# Tuning a nanobody against a fish pyrin domain-containing protein

The starting design is a nanobody that lies across the helices of its target, a pyrin domain-containing protein from Cyprinoidei.

Target sequence: MGIFSLILLVNSLKELLEAELKEFQWHLQKDHECISKSDMEKQNRVKTVDKIMACFRPEEAVKITVDILRKMNQNNLAEQLENKHKKGNV

Starting nanobody: EVQLVESGGRLVRTGGSLRLSCAASGFISSIYIIGWFRQAPGKEREVVAAIYASDGSTWHADFVKGRFTISRDNAKNTVYLQMNSLKPEDTAVYYCAAIAVVLIGGDPEFKNYWGQGTQVTVSS

The predicted pose of the binder on its target:
Amino acid sequence: MGIFSLILLVNSLKELLEAELKEFQWHLQKDHECISKSDMEKQNRVKTVDKIMACFRPEEAVKITVDILRKMNQNNLAEQLENKHKKGNV
Amino acid sequence: EVQLVESGGRLVRTGGSLRLSCAASGFISSIYIIGWFRQAPGKEREVVAAIYASDGSTWHADFVKGRFTISRDNAKNTVYLQMNSLKPEDTAVYYCAAIAVVLIGGDPEFKNYWGQGTQVTVSS
């Protein structure tokens, strides 16, 4: 179980505004076949996290999240998430 | 709302053992993850161990593996951290923390809850 990665994802996605969450979800379904457009339709951040953890290995889930945040110009969030993952911090 | 109350922190000698307790109350059915964090003077807060509420699976940080064990007593709504073979570097404030899923405006959202912390001091 990737509990550490899950904690990191939860804390990162909590920082997104609703409009930013929708942009995150768009990149997620666009870039990854495991996650369809219908999976993300009107989806909340709890179900978004659950779908990511169901589709990807924990280390990949964090990397994918960092990559999408960077595509969204959420560079501070992306750097924070990446650093916490490398250091084992929250 | 979820309330978390830690207890059990105290002074112990190197090599000693200590058991921390975290009593959870309130809307405990909303808890998604519950666990222990610690913060030593001059250091960042770090995850020690955690339990996923749905299946009870546990995780332990590498720096405590083999020495600390997280467990849960559902009848008492209490989470424990058994700390063995304690070292001076384990000296820290230990926090119980939970991530819950709550409805905000009808939507499920994550909410974090923290206890006030309990001091563990390991002397040489």

Residues are numbered sequentially along each chain, not by an antibody scheme. All structures and binding effects here come from computation, not measurement.

The binder's CDR1 and CDR2 loops cover a hydrophobic patch formed by target Ile3, Phe4, Leu6 and Ile7. CDR3 spans target Ile7, Val10, Asn11 and Lys14 and a second stretch from Asn44 to Val49, while the framework meets the target's tail at Asn89 and Val90. Each variant is made from the best design so far, called the template, and compared with it.

## P108L

Would one expect P108L to bind less well than the template? No, comparable binding is predicted. In CDR3, Pro108 rests against target Asn44. Leucine leans on target Val46 instead, while binder Asp107 takes over Asn44 and hydrogen-bonds to it. The trade appears even, and proline stays.

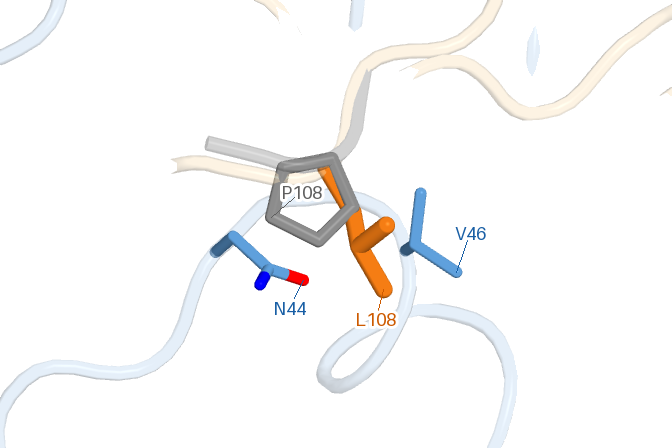
P108L beside target Asn44 and Val46, with the old side chain gray, the new one orange and target residues blue. Dashes in these pictures mark polar contacts in a single prediction; a bond that most other predictions lack is treated as absent in the text.

## F110R

True or false: F110R weakens predicted binding. True, and severely. Phe110 in CDR3 nestles among target Val10, Lys14, Arg45, Val46 and Val49. With arginine, the binder has no reliable modelled placement. A positive charge probably suits neither the greasy valines nor their positively charged neighbours.

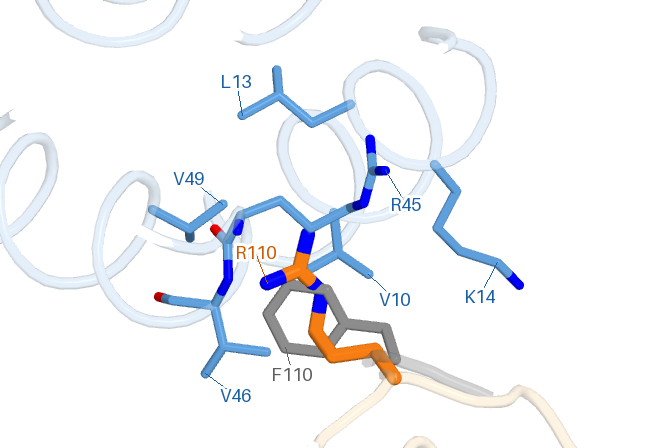
F110R laid onto the template's pose, with target Val10, Leu13, Lys14, Arg45, Val46 and Val49.

## Y52F

Can Y52F out-bind the template? No, it is predicted to fall short. Tyr52 in CDR2 touches target Ile3, and phenylalanine keeps that contact while also reaching target Leu6. The contacts do not explain the loss, though removing the hydroxyl may matter if this position prefers a polar tip.

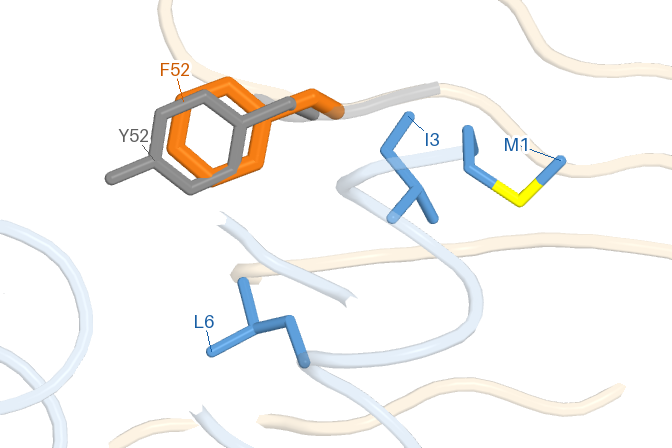
Y52F with target Met1, Ile3 and Leu6.

## I33V/I99L

How does I33V/I99L stack up against the template? Behind it in predicted binding. Ile33 in CDR1 covers target Ile3, Leu6 and Ile7, and Ile99 in CDR3 meets target Ile7 and Val10. The variant's pose is uncertain. Shortening one side chain and reshaping the other may loosen the fit, but neither mutation can be blamed alone.

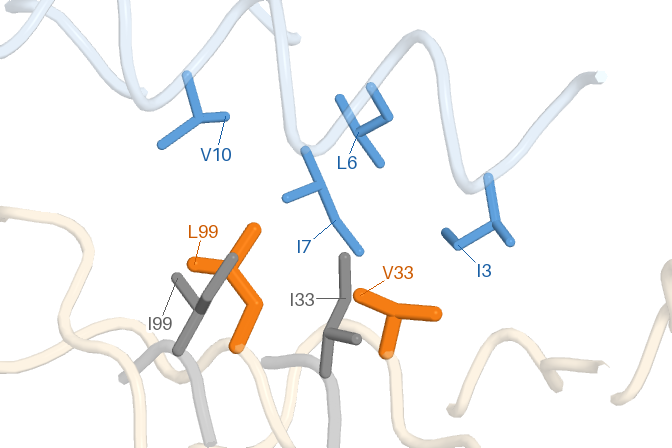
I33V/I99L with target Ile3, Leu6, Ile7 and Val10.

## F110I

Should one anticipate weaker binding from F110I? Yes, much weaker binding is anticipated. Phe110's contacts with the target's valines, Lys14 and Arg45 give way to an unresolved interface. Isoleucine is hydrophobic too, which suggests that the ring's reach and flat shape also matter.

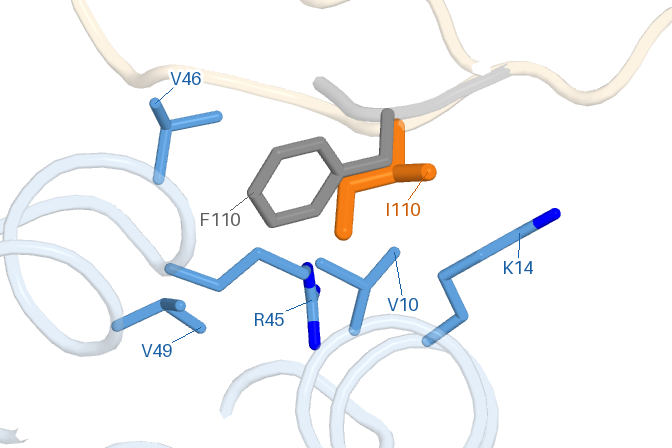
F110I laid onto the template's pose, with target Val10, Lys14, Arg45, Val46 and Val49.

## I99V

True or false: I99V makes a weaker binder. True, by a large computed margin. Valine keeps isoleucine's branching but is one carbon smaller, and no dependable pose emerges. That carbon may be needed to fill the space against target Ile7 and Val10.

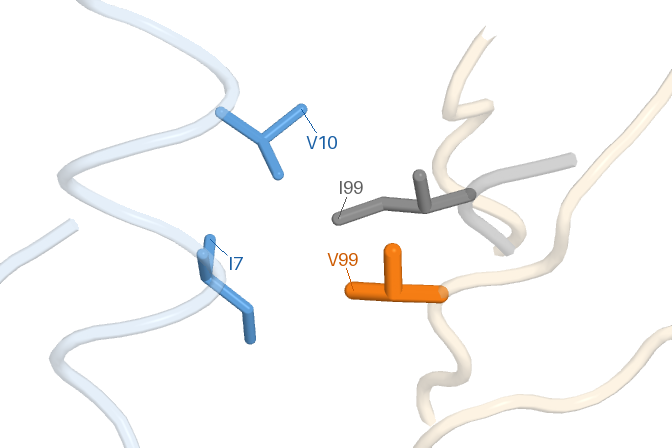
I99V with target Ile7 and Val10.

## F110A/N112Q

Can F110A/N112Q beat the template? No, its predicted binding falls far short. Alanine removes the ring lodged among the target's valines, while glutamine lengthens a CDR3 side chain that hydrogen-bonds to target Asn11 and Lys14. The new contacts cannot be trusted. Losing the ring could suffice, given the earlier variants, but the two effects are not separated.

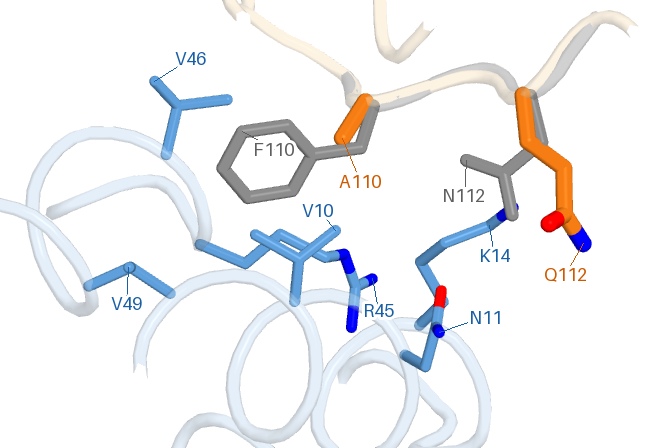
F110A/N112Q laid onto the template's pose, with target Val10, Asn11, Lys14, Arg45, Val46 and Val49.

## I99M

Where does I99M stand relative to the template? Behind it on modelled binding. Methionine keeps target Val10 but lets go of Ile7. Binder Asn112 also loses its hydrogen bond to target Asn11, although binder Trp59 picks up target Met1. A flexible, unbranched chain seems to fit this helix face less snugly.

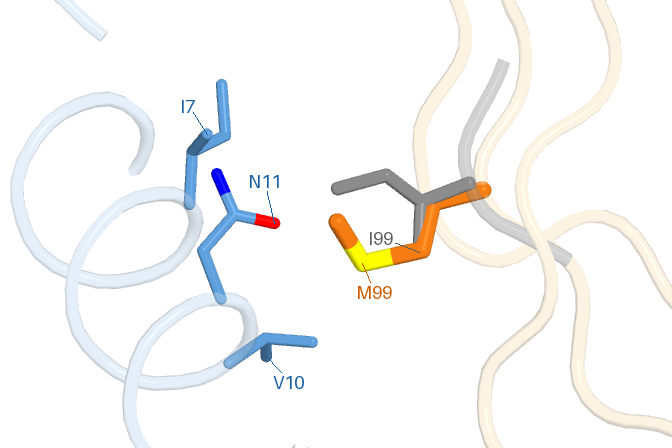
I99M with target Ile7, Val10 and Asn11.

## S29D/Y32R

Would one expect S29D/Y32R to bind less well? No, better binding is expected, and it becomes the template. In CDR1, Tyr32 lies against target Leu6 and hydrogen-bonds to target Asp50; arginine exchanges these for a salt bridge to Asp50. Position 29 has no lasting target contact before or after. In the framework, binder Glu44 now presses on target Asn89, and binder Arg45 forms a backbone hydrogen bond with target Val90. The charge pairing is a plausible contributor, but the two mutations share the credit.

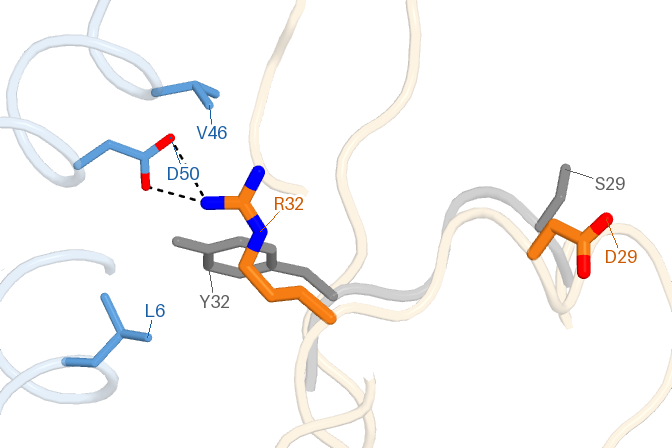
S29D/Y32R with target Leu6, Val46 and Asp50.

## N112E

True or false: N112E lowers predicted affinity. True, and steeply. In this template, Asn112 hydrogen-bonds to target Asn11. Glutamate only grazes target Asn11 and Lys14, and the backbone bond to target Val90 disappears too. No salt bridge forms with Lys14, so a short, well-placed amide seems more useful than a nearby opposite charge.

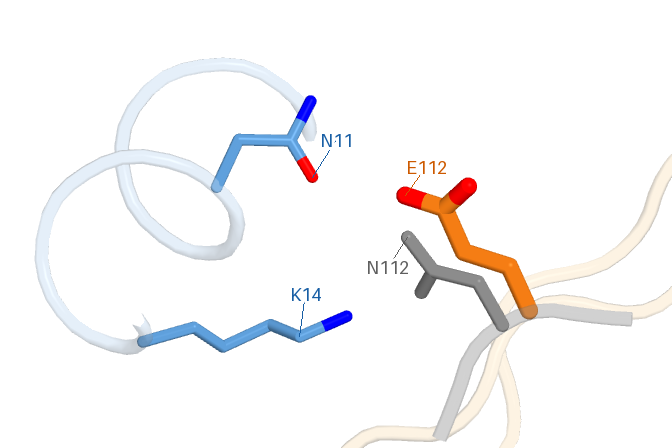
N112E with target Asn11 and Lys14.

## Y52R

Can Y52R out-bind the template? Yes, it is predicted to, and it is carried forward. Here Tyr52 touches target Met1, Ile3 and Leu6, whereas arginine keeps only Ile3. The recently gained framework contacts with target Asn89 and Val90 also lapse, so the contacts do not account for the gain. A preference for a polar tip would fit both this result and Y52F.

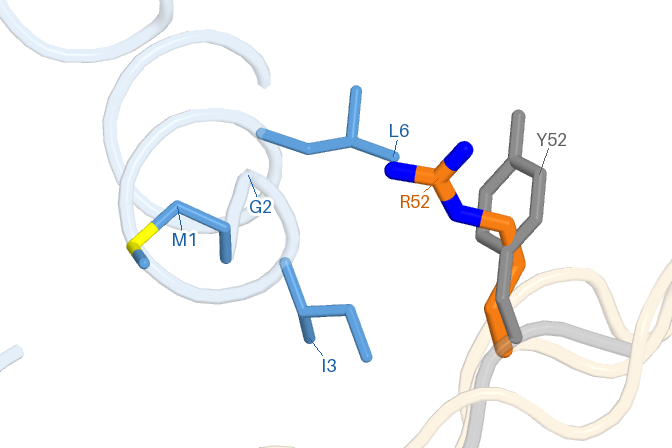
Y52R with target Met1, Gly2, Ile3 and Leu6.

## I99N

How does I99N compare with the template? It trails far behind in computed binding. Isoleucine sits on target Ile7 and Val10, but the asparagine variant cannot be placed with confidence. Those side chains offer an amide no hydrogen bonds, so burying it there is probably costly.

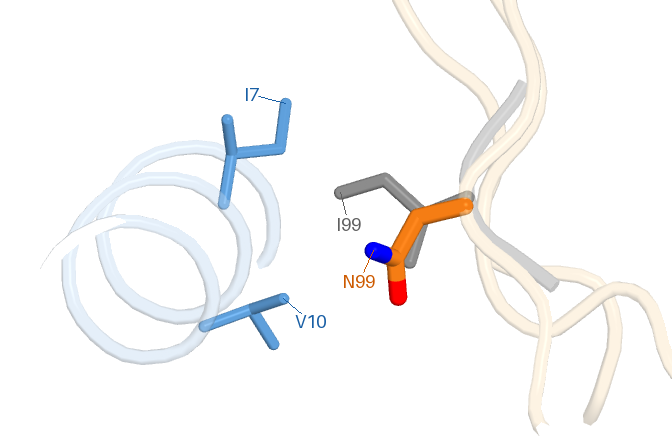
I99N with target Ile7 and Val10.

## F110I on the S29D/Y32R/Y52R template

Would one anticipate weaker binding from F110I in this background? Yes, a large drop is again predicted. Phe110 here contacts target Val10, Lys14, Val46 and Val49, and isoleucine leaves the pose in doubt. The changes in CDR1 and CDR2 apparently cannot make up for the ring.

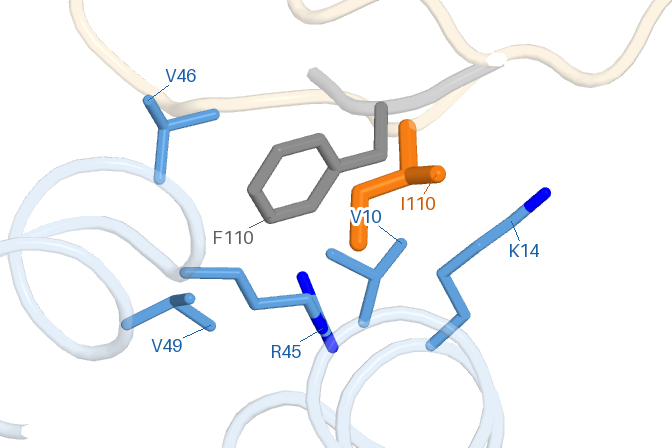
F110I laid onto the current template's pose, with target Val10, Lys14, Arg45, Val46 and Val49.

## R32L

True or false: R32L makes a weaker binder. False; predicted binding hardly shifts, and arginine stays. Leucine gives up the salt bridge to target Asp50 and settles on target Leu6. Meanwhile binder Phe110 gains target Arg45, and binder Val47 loses target Phe4. Position 32 seems able to use either its charged or its hydrophobic neighbour, so the salt bridge looks replaceable.

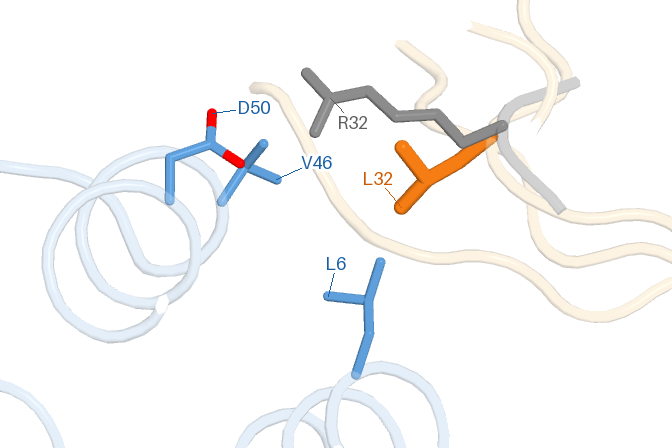
R32L with target Leu6, Val46 and Asp50.

## I51L/F110M

Can I51L/F110M bind more tightly than the template? No, it is computed to bind far more weakly. Ile51 in CDR2 merely brushes target Ile3, whereas Phe110 is held among the target's valines and Lys14. No clear pose is found for the variant. Replacing the rigid ring with flexible methionine is the likelier cause, though I51L is not tested alone.

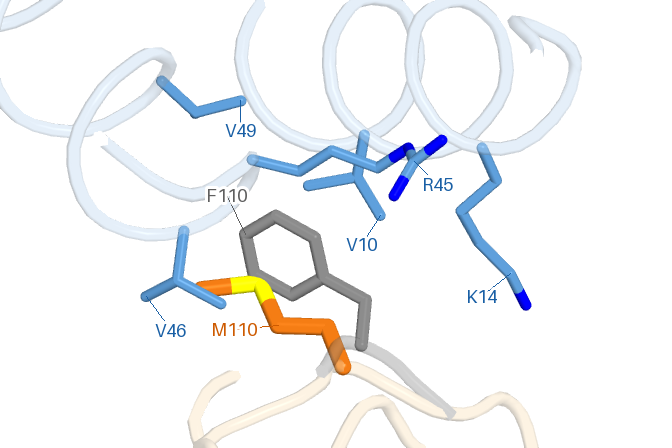
F110M laid onto the template's pose, with target Val10, Lys14, Arg45, Val46 and Val49.

## F110W

How does F110W fare against the template? Roughly level in predicted binding, so phenylalanine remains. Tryptophan keeps the old ring's contacts and adds target Leu13 and Arg45, but binder Asn112 loses its hydrogen bond to target Asn11. The site appears to accept a larger aromatic ring, with the lost bond perhaps cancelling the extra packing.

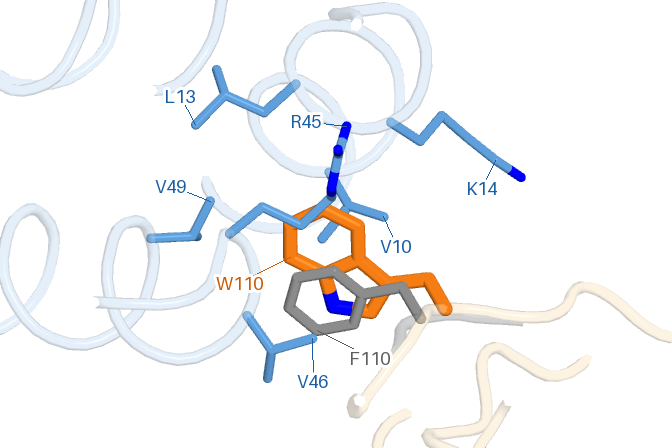
F110W with target Val10, Leu13, Lys14, Arg45, Val46 and Val49.

## E109D

Should E109D be expected to bind less well? No, stronger binding is predicted, and it becomes the template. Glu109 in CDR3 forms a salt bridge with target Arg45 but lies near the negative charge of target Glu18. The shorter aspartate keeps the bridge without that close approach, and binder Phe110 regains target Arg45. Reduced repulsion is a likely reason for the gain.

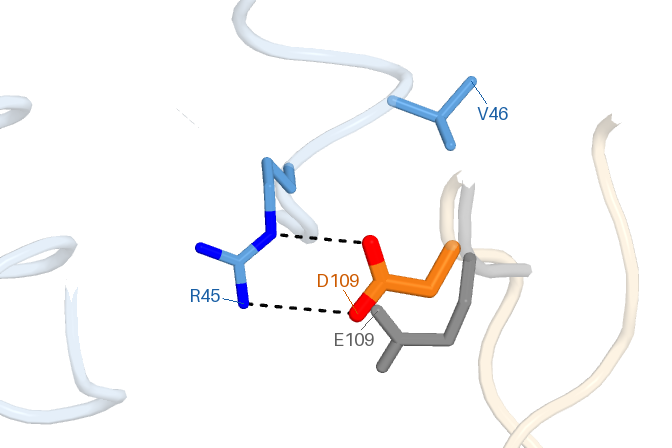
E109D with target Arg45 and Val46.

## F110T

True or false: F110T weakens modelled binding. True, it becomes much weaker. Phenylalanine spans the target from Val10 and Lys14 to Arg45, Val46 and Val49, while threonine yields no convincing arrangement. It is probably too small and polar to cover that surface.

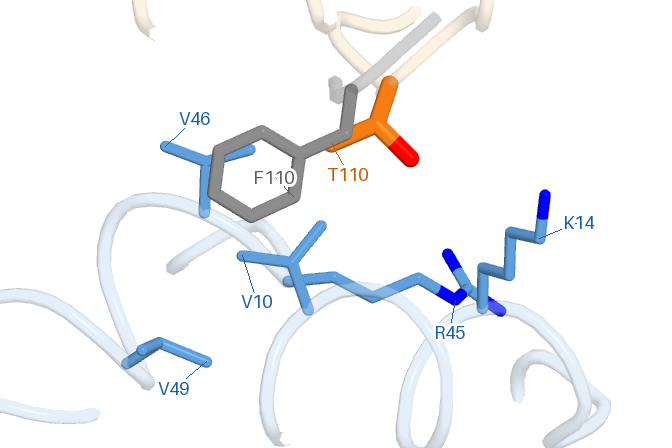
F110T with target Val10, Lys14, Arg45, Val46 and Val49.

## T58L

How does T58L stack up against the template? About level in predicted binding, and threonine is kept. Both side chains at this CDR2 position only skim target Ile3, so the added hydrophobic bulk seems to have little to rest on.

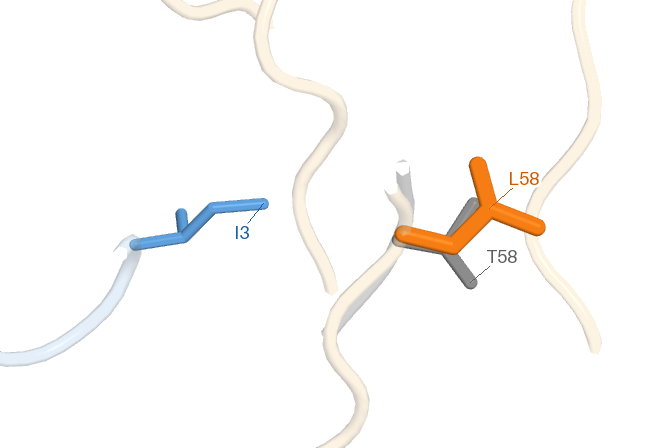
T58L with target Ile3.

## S29D/Y32R/Y52R/E109D

The best design overall carries S29D/Y32R/Y52R/E109D. It has a confidently modelled interface and is predicted to bind far better than the starting nanobody.

Final sequence: EVQLVESGGRLVRTGGSLRLSCAASGFIDSIRIIGWFRQAPGKEREVVAAIRASDGSTWHADFVKGRFTISRDNAKNTVYLQMNSLKPEDTAVYYCAAIAVVLIGGDPDFKNYWGQGTQVTVSS

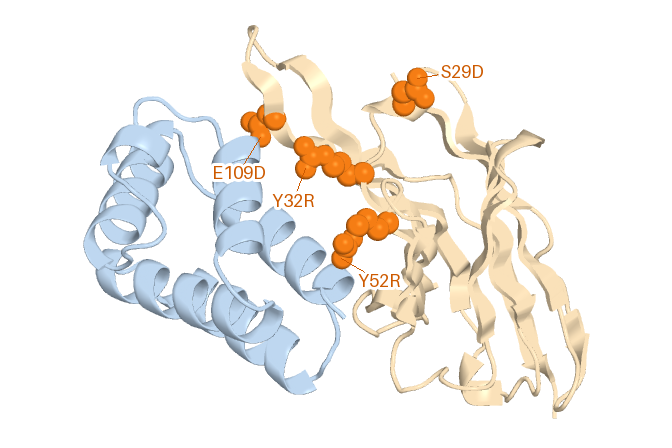
The final complex, with the target pale blue, the binder pale orange and the side chains changed by S29D/Y32R/Y52R/E109D as orange spheres.

## What this target wants from a binder

The predictions favor a closely fitted core in CDR3: an aromatic ring at 110 among target Val10, Val46 and Val49, isoleucine at 99 against target Ile7 and Val10, and asparagine at 112 to hydrogen-bond with target Asn11. Binder Ile33 and Trp59 cover the adjoining hydrophobic patch, and binder Phe37 and Val47 hold target Val90, though none of these is varied alone.

Around that core, they favor aspartate at 109, pairing with target Arg45 while avoiding target Glu18, and arginine at 52, for reasons that remain unclear. With Asp29 present, either arginine or leucine serves at 32. Leucine at 58 or 108 changes little.

The predictions argue against non-aromatic residues at 110, even conservative replacements at 99, glutamate at 112 and phenylalanine at 52. On this target, shape and charge placement appear to count for more than simply adding contacts.